The target is an XRE family transcriptional regulator from Burkholderiales, possibly a single domain of it.

Target sequence: MRHSYEFISTAATDAAKRLGERIRTARKARQLTLTQLEHQCRIHRATLGRLEKGDPNVTFAVILSVLEALGELSELELILSRPEVPKHKRETPAIELDTDF

Starting binder sequence: SEEERERRRAERIELLQELAAIAAVSIARYRRRIAAASGDGDGAEDDVRDLRALIRIHRRLLDRIRALRAES

Modelled complex:
Amino acid sequence: MRHSYEFISTAATDAAKRLGERIRTARKARQLTLTQLEHQCRIHRATLGRLEKGDPNVTFAVILSVLEALGELSELELILSRPEVPKHKRETPAIELDTDF
Amino acid sequence: SEEERERRRAERIELLQELAAIAAVSIARYRRRIAAASGDGDGAEDDVRDLRALIRIHRRLLDRIRALRAES
Repeated sequence: MRHSYEFISTAATDAAKRLGERIRTARKARQLTLTQLEHQCRIHRATLGRLEKGDPNVTFAVILSVLEALGELSELELILSRPEVPKHKRETPAIELDTDF
Repeated sequence: SEEERERRRAERIELLQELAAIAAVSIARYRRRIAAASGDGDGAEDDVRDLRALIRIHRRLLDRIRALRAES
């Protein structure tokens, strides 16, 4: 019986909840509503709400985009932009998924 | 001040650990999608590219966590 989406580990579920709380705290510290954040990162506010509640099905690309928009990506700049080519500059959005042409 | 530095370091490690756990789930999801589409999948090359990027990011997250712990 165990669950439905049981292939998501408890550790990952706990991590998603903690990350969601961190994102909500960061957004509120900047005095942004979900609607304002939606406009900054181009992610629907319903998805942002799910992210803040720790929905483990939110994609990693959404997570990174939101962290970038909130300025919480400083620890990740060495990891993600390892080079010299930020994702906005590359035009090859490995994580961004920037268009659905 | 030193207590503040240790607290900030611990918070950074926690963030990186959260991201690493989620990246691992994302990697597993891409692997399942690629396996389910093996034979053709018109999005398979995109999924493989995204999987490679996630594996690289996951490795760097783990390396960064290790480096931060070694600073203690």

All structures and effects on binding described here come from computation, not experiment.

The first variant substitutes I to F at position 22, in the binder's first helix, and is predicted to bind far more weakly than the starting design. I22 sits among target A15, A16, L19, F60 and I63, whereas the F22 variant cannot be placed reliably on the target. This hydrophobic pocket probably lacks room for an aromatic ring, and the starting design remains the current lead.

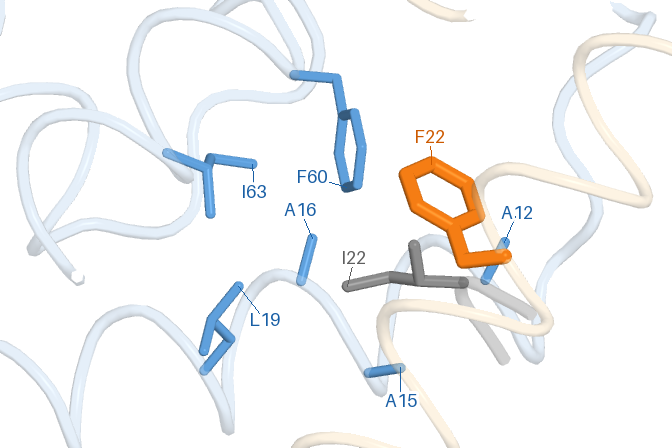
I to F at position 22 near target A15, L19, F60 and I63, with the old side chain gray, the new one orange and target residues blue. Only one of the repeated predictions is pictured each time, with dashes for its possible hydrogen bonds; a bond that most other predictions lack is treated as absent in the text.

With D to K at position 50, in the second helix, the current lead is expected to be outperformed. D50 only grazes target L97, while K50 lies against target D100, plausibly a better neighbor for a positive charge. The binder also shifts, bringing its V25 against target I8 and its R60 into a hydrogen bond with the backbone of target S81, so the benefit may be partly indirect. This variant becomes the current lead.

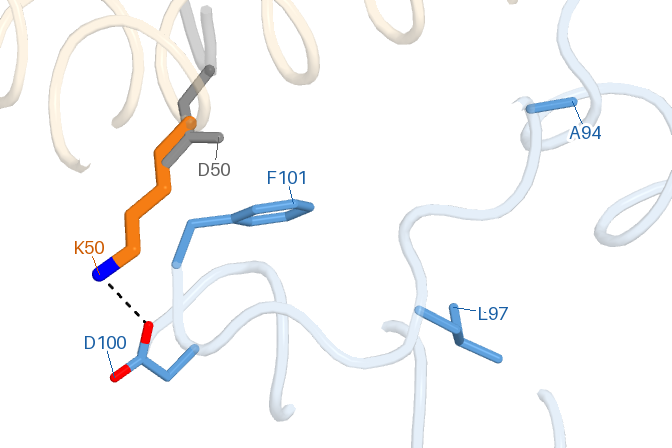
D to K at position 50, with target L97, D100 and F101.

The computed effect of E to I at position 18, in the first helix, is strongly unfavorable. E18 forms salt bridges with target R18 and R22. Isoleucine keeps the packing on target A15 and R18 and adds target L19, but cannot pair with either arginine, and binder V25 leaves target I8. Extra hydrophobic contact appears to be a poor trade for the charge.

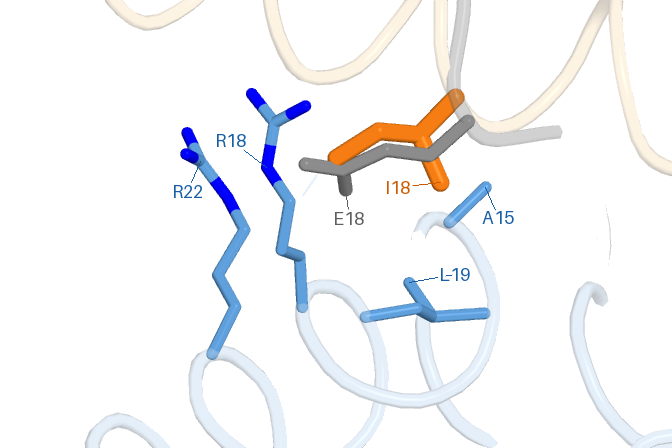
E to I at position 18, with target A15, R18, L19 and R22.

With L to N at position 15, E to V at position 18 and I to L at position 22, predicted affinity falls sharply. No dependable binding mode emerges. The substitutions alter the leucine resting on target R22 and L73, remove the acid facing the arginines and reshape the pocket residue, so none can be blamed alone.

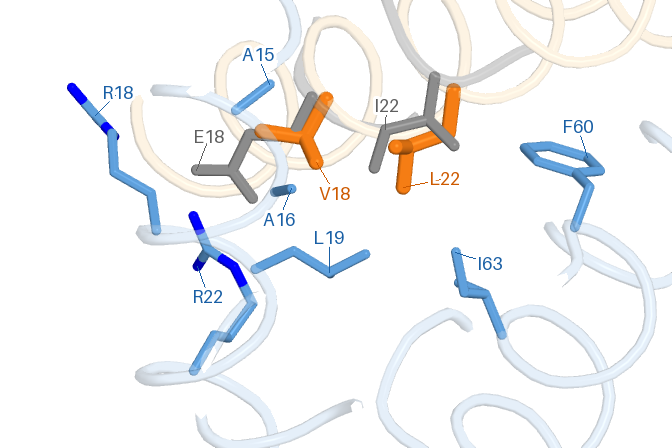
I to L at position 22 and E to V at position 18, overlaid on the earlier pose near target R18, L19, R22 and F60.

A variant combining L to I at position 15, I to T at position 22 and S to I at position 26 is modelled as a far weaker binder than the current lead. Its position on the target is again uncertain. Threonine would put a smaller, polar group in the hydrophobic pocket, and isoleucine would add bulk where S26 just brushes target F60, but these effects cannot be separated from the change at position 15.

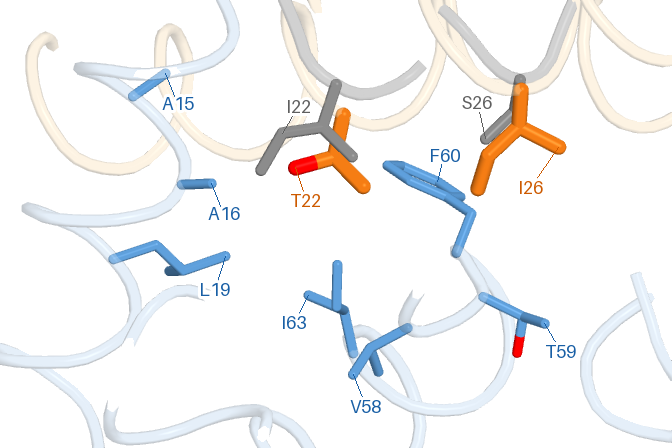
I to T at position 22 and S to I at position 26, overlaid on the earlier pose near target L19, V58, F60 and I63.

If E to F at position 14 goes ahead, the current lead is predicted to remain much the better binder. A ring resting on target R18 replaces a salt bridge to it, while binder V25 loses target I8 and binder I57 loses target F60. Later variants lose this bridge harmlessly, so the wider disturbance of packing may matter more.

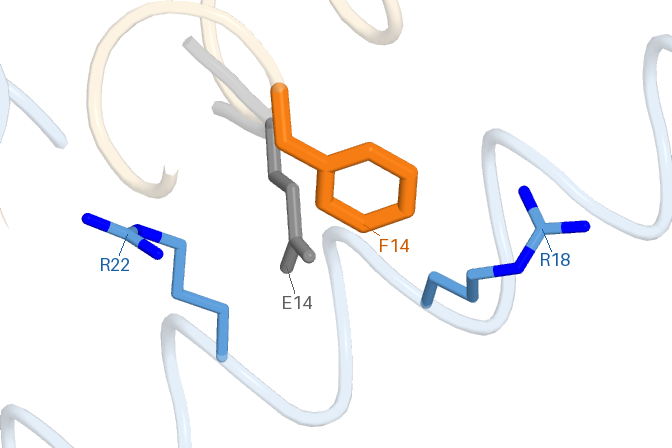
E to F at position 14, with target R18 and R22.

For E to D at position 18, the computed effect on binding is favorable. The shorter acid keeps the packing on target A15 and R18 and the salt bridge to R18, giving up the one to R22. Binder L19 gains target L73, and binder R32 packs and pairs with target E6. Aspartate may let the helix settle better while preserving the useful charge, and this variant becomes the current lead.

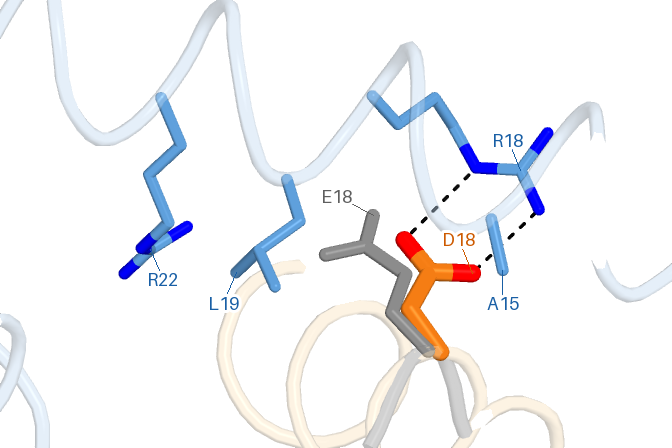
E to D at position 18, with target A15, R18, L19 and R22.

After A to I at position 23, affinity is expected to drop steeply. Both side chains touch target F60, but with isoleucine the neighboring binder I22 no longer does. Binder L19 also loses target L73, and binder R29 its salt bridge to target E6. The larger residue probably wedges the first helix away from F60.

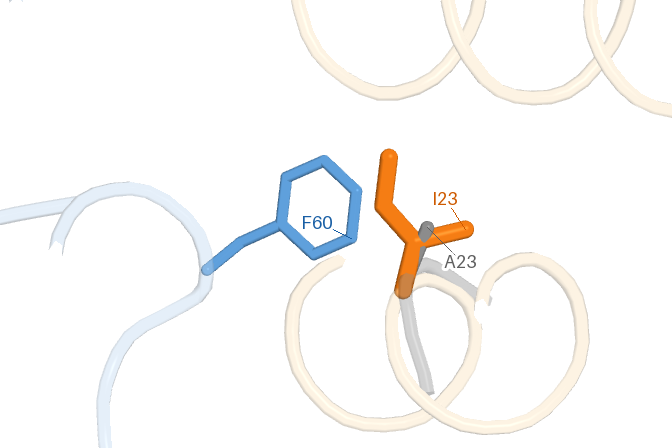
A to I at position 23, with target F60.

The variant with D to T at position 18 is predicted to bind much less tightly than the current lead. Threonine touches target A15 and L19 but loses both the packing and the salt bridge with target R18. Binder L19, I22 and R29 also let go of target L73, A16 and E6, respectively. Together with the isoleucine result, this suggests that the position needs a negative charge and that polarity alone is insufficient.

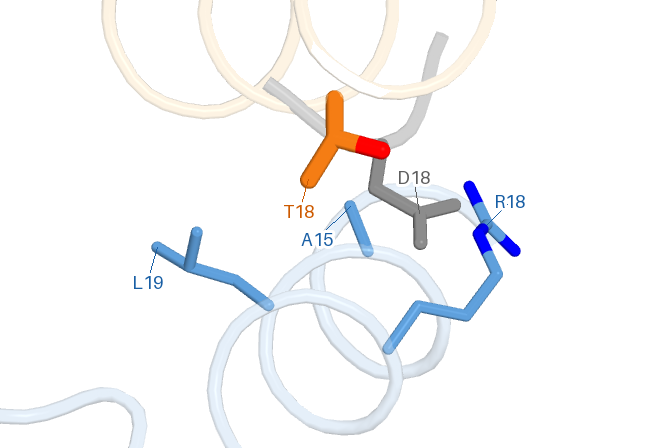
D to T at position 18, with target A15, R18 and L19.

With R to Q at position 56, in the second helix, the current lead is roughly matched in predicted binding. Glutamine removes a positive charge near target R82 and makes only glancing contact with target I95. Any relief from repulsion may be offset by losses elsewhere, including binder R29 and R32 contacts with target E6. The substitution is not kept.

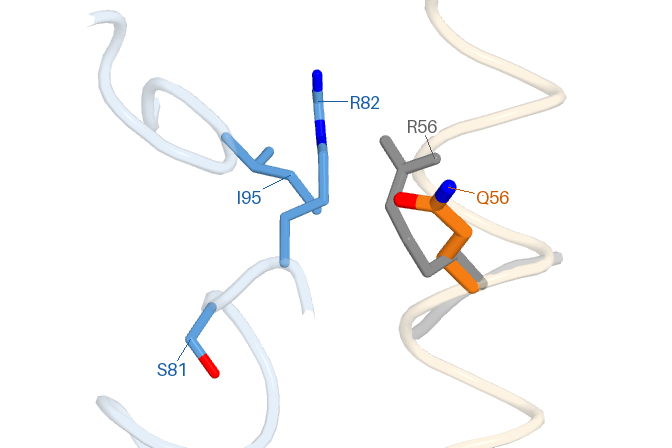
R to Q at position 56, with target S81, R82 and I95.

Together, E to S at position 11, V to Y at position 25 and S to Q at position 26 have a favorable computed effect. All three original residues, on the first helix, hardly reach the target. S11 now hydrogen-bonds to target R22. Y25 packs against target I8, A12, P56 and N57 and hydrogen-bonds to N57, while Q26 bonds to the backbone of target P56 and V58. Binder R29 also engages N57.

These additions seem to outweigh the losses, which include binder I22 on target I63 and binder Y30 on target F101. Longer side chains with polar tips plausibly suit the loop's exposed backbone, though no single substitution can take the credit. All three are carried into the current lead.

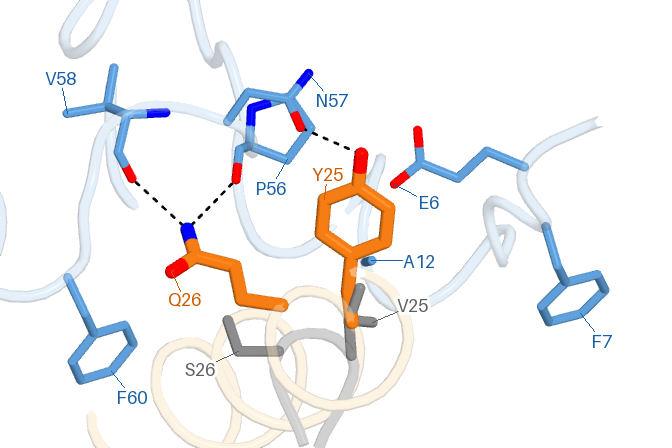
V to Y at position 25 and S to Q at position 26, with target A12, P56, N57 and V58.

With L to K at position 19, expected affinity decreases greatly. Binder L19 nestles among target L19, F60, L67 and L73, and the lysine variant finds no convincing fit. Burying a charge among these hydrophobic side chains is the likely cost.

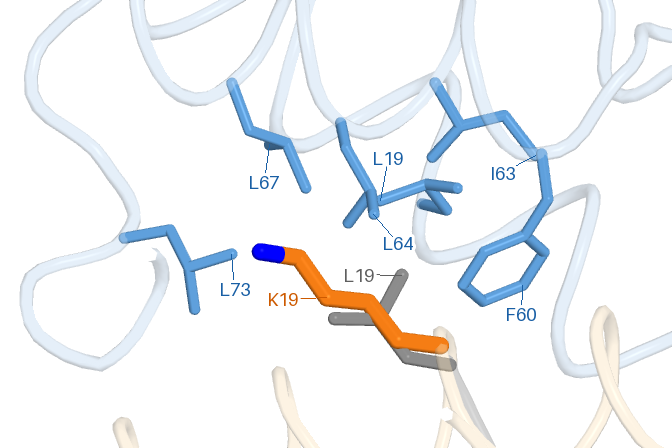
L to K at position 19, overlaid on the earlier pose near target L19, F60, L67 and L73.

A variant with G to A at position 43, D to K at position 46 and R to N at position 64 is predicted to bind about as well as the current lead. In the second helix, position 43 still has no lasting target contact, K46 gains a salt bridge to target D100, and N64 gives up the arginine's packing and salt bridge with target E75. The gain and loss may cancel, or both may be minor. None of the three is kept.

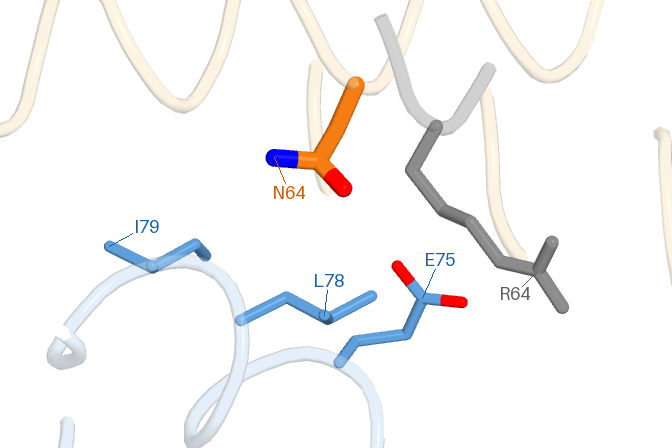
R to N at position 64, with target E75, L78 and I79.

If E to M at position 71 is made, modelled binding stays level with the current lead. Neither side chain, near the binder's C-terminus, holds a contact with the target, and the lead is unchanged. Binder L19 loses target L73 here too, which suggests that this particular contact is dispensable.

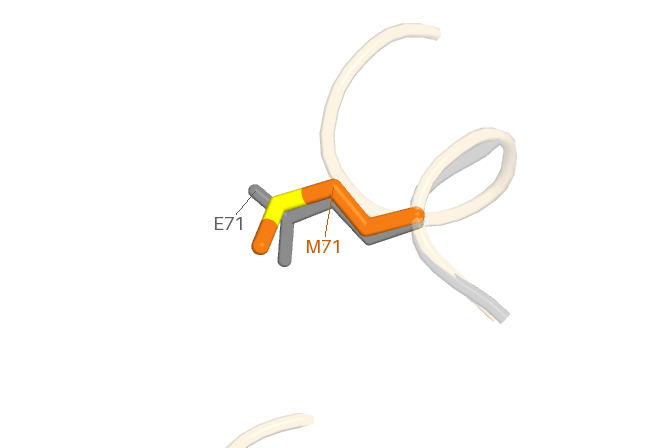
E to M at position 71, with the old binder overlaid on the new pose and no target residue near enough to draw.

The computed effect of R to M at position 12 is essentially neutral. Methionine still packs on target E75 but loses the salt bridge to it and the hydrogen bond to the backbone of target E72. Binder E14 also loses its bridge to target R18, while binder L54 gains target F101. The polar contacts at position 12 appear optional, though the lead retains R12.

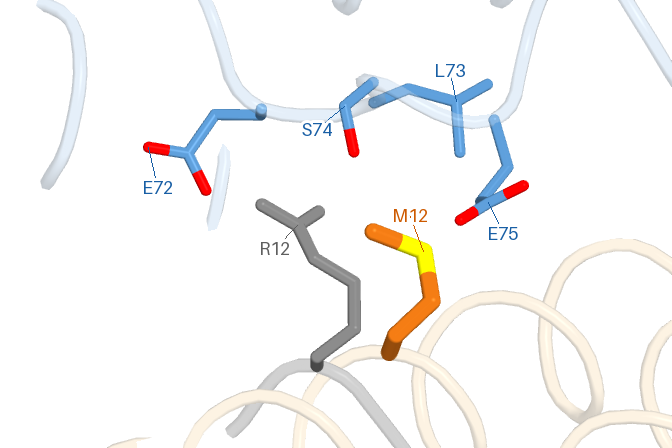
R to M at position 12, with target E72, L73, S74 and E75.

With I to R at position 55, R to S at position 60 and R to N at position 64, predicted affinity stays about where it is. Position 55 remains out of contact. S60 gives up the packing on target I79 and S81 and the bond to the S81 backbone, and N64 loses its hold on target E75. The binder shifts, with its Y25, Q26 and R32 gaining target S9, F60 and Y5, respectively, which may compensate. The current lead stands.

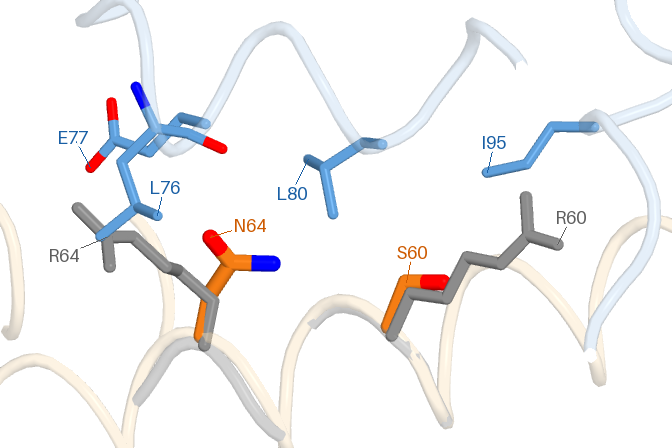
R to S at position 60 and R to N at position 64, with the old binder overlaid on the new pose near target L76, L80 and I95.

The variant with R to W at position 32 and the current lead are expected to bind about equally. By now R32 only skims target E6 and F7, and tryptophan finds no stable partner. There seems to be little to lose at this edge of the first helix, and the substitution is set aside.

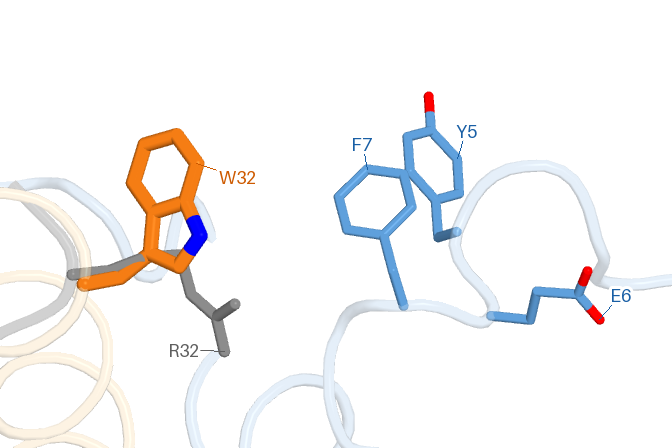
R to W at position 32, with target Y5, E6 and F7.

With A to M at position 21, the current lead is approximately matched in the prediction. Methionine packs on target A11 and A15, which alanine scarcely reaches, and binder R32 gains target Y5. Binder E14 and L19 lose target R18 and L73. The surface apparently has room for a larger residue without rewarding it, so A21 stays.

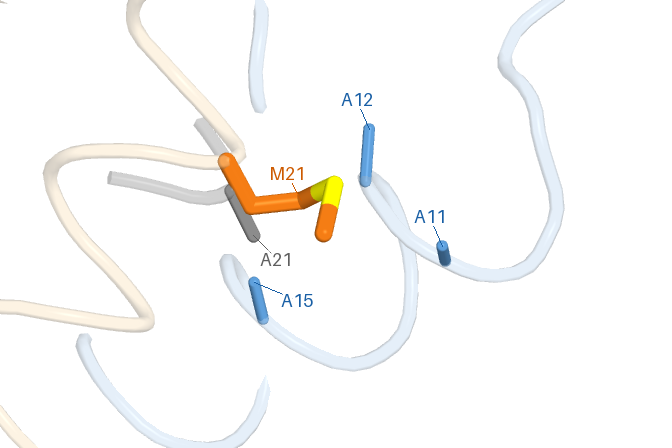
A to M at position 21, with target A11, A12 and A15.

Combining E to H at position 14, D to P at position 18 and A to V at position 21 has an unfavorable computed effect. Both salt bridges to target R18 disappear. H14 only brushes target R22, P18 rests on target A15, and V21 packs on target A11 and A15, while binder L16 and L19 gain target L76. Losing the acid at position 18 fits the earlier results, and proline may strain the helix, but neither cause is isolated.

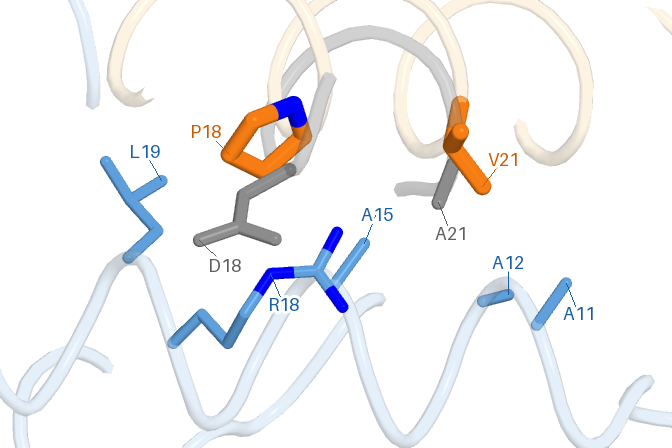
D to P at position 18 and A to V at position 21, with target A11, A15 and R18.

The best design overall carries E to S at position 11, E to D at position 18, V to Y at position 25, S to Q at position 26 and D to K at position 50. It is predicted to bind far better than the starting design, with a confidently modelled interface.

Final binder sequence: SEEERERRRASRIELLQDLAAIAAYQIARYRRRIAAASGDGDGAEDDVRKLRALIRIHRRLLDRIRALRAES

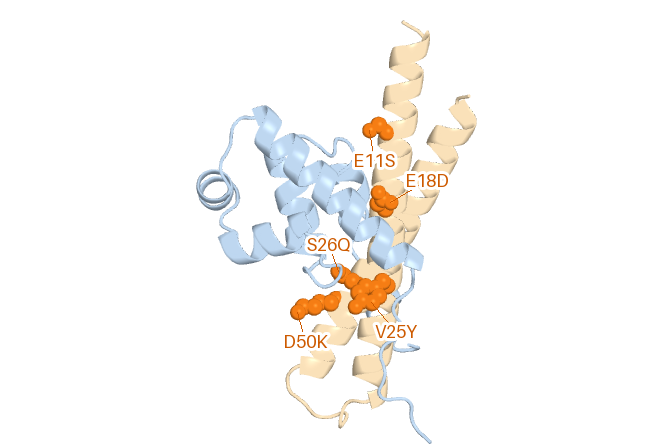
The whole final complex, with the target pale blue, the binder pale orange and side chains that differ from the start as orange spheres.

The predictions favor a close-fitting hydrophobic center around target L19 and F60: leucine at binder position 19, isoleucine at 22 and a small alanine at 23. Binder L54, I57 and L61 cover target F60 and I79 from the second helix, though their importance is untested. Beside this center, the predictions favor an acid at position 18 facing target R18, with aspartate ahead of glutamate. They also favor S11, Y25 and Q26 as a set, hydrogen-bonding to target R22 and the loop from P56 to V58. Lysine is preferred to aspartate at position 50, although it is not among the final model's main contacts.

The modelled results argue against a charge at binder position 19, an aromatic ring at 14 or 22, extra bulk at 23 and an uncharged residue at 18. Positions 12, 21, 32, 56 and 71 tolerate the substitutions tried, as do 60 and 64 in combined variants, without any predicted gain in binding.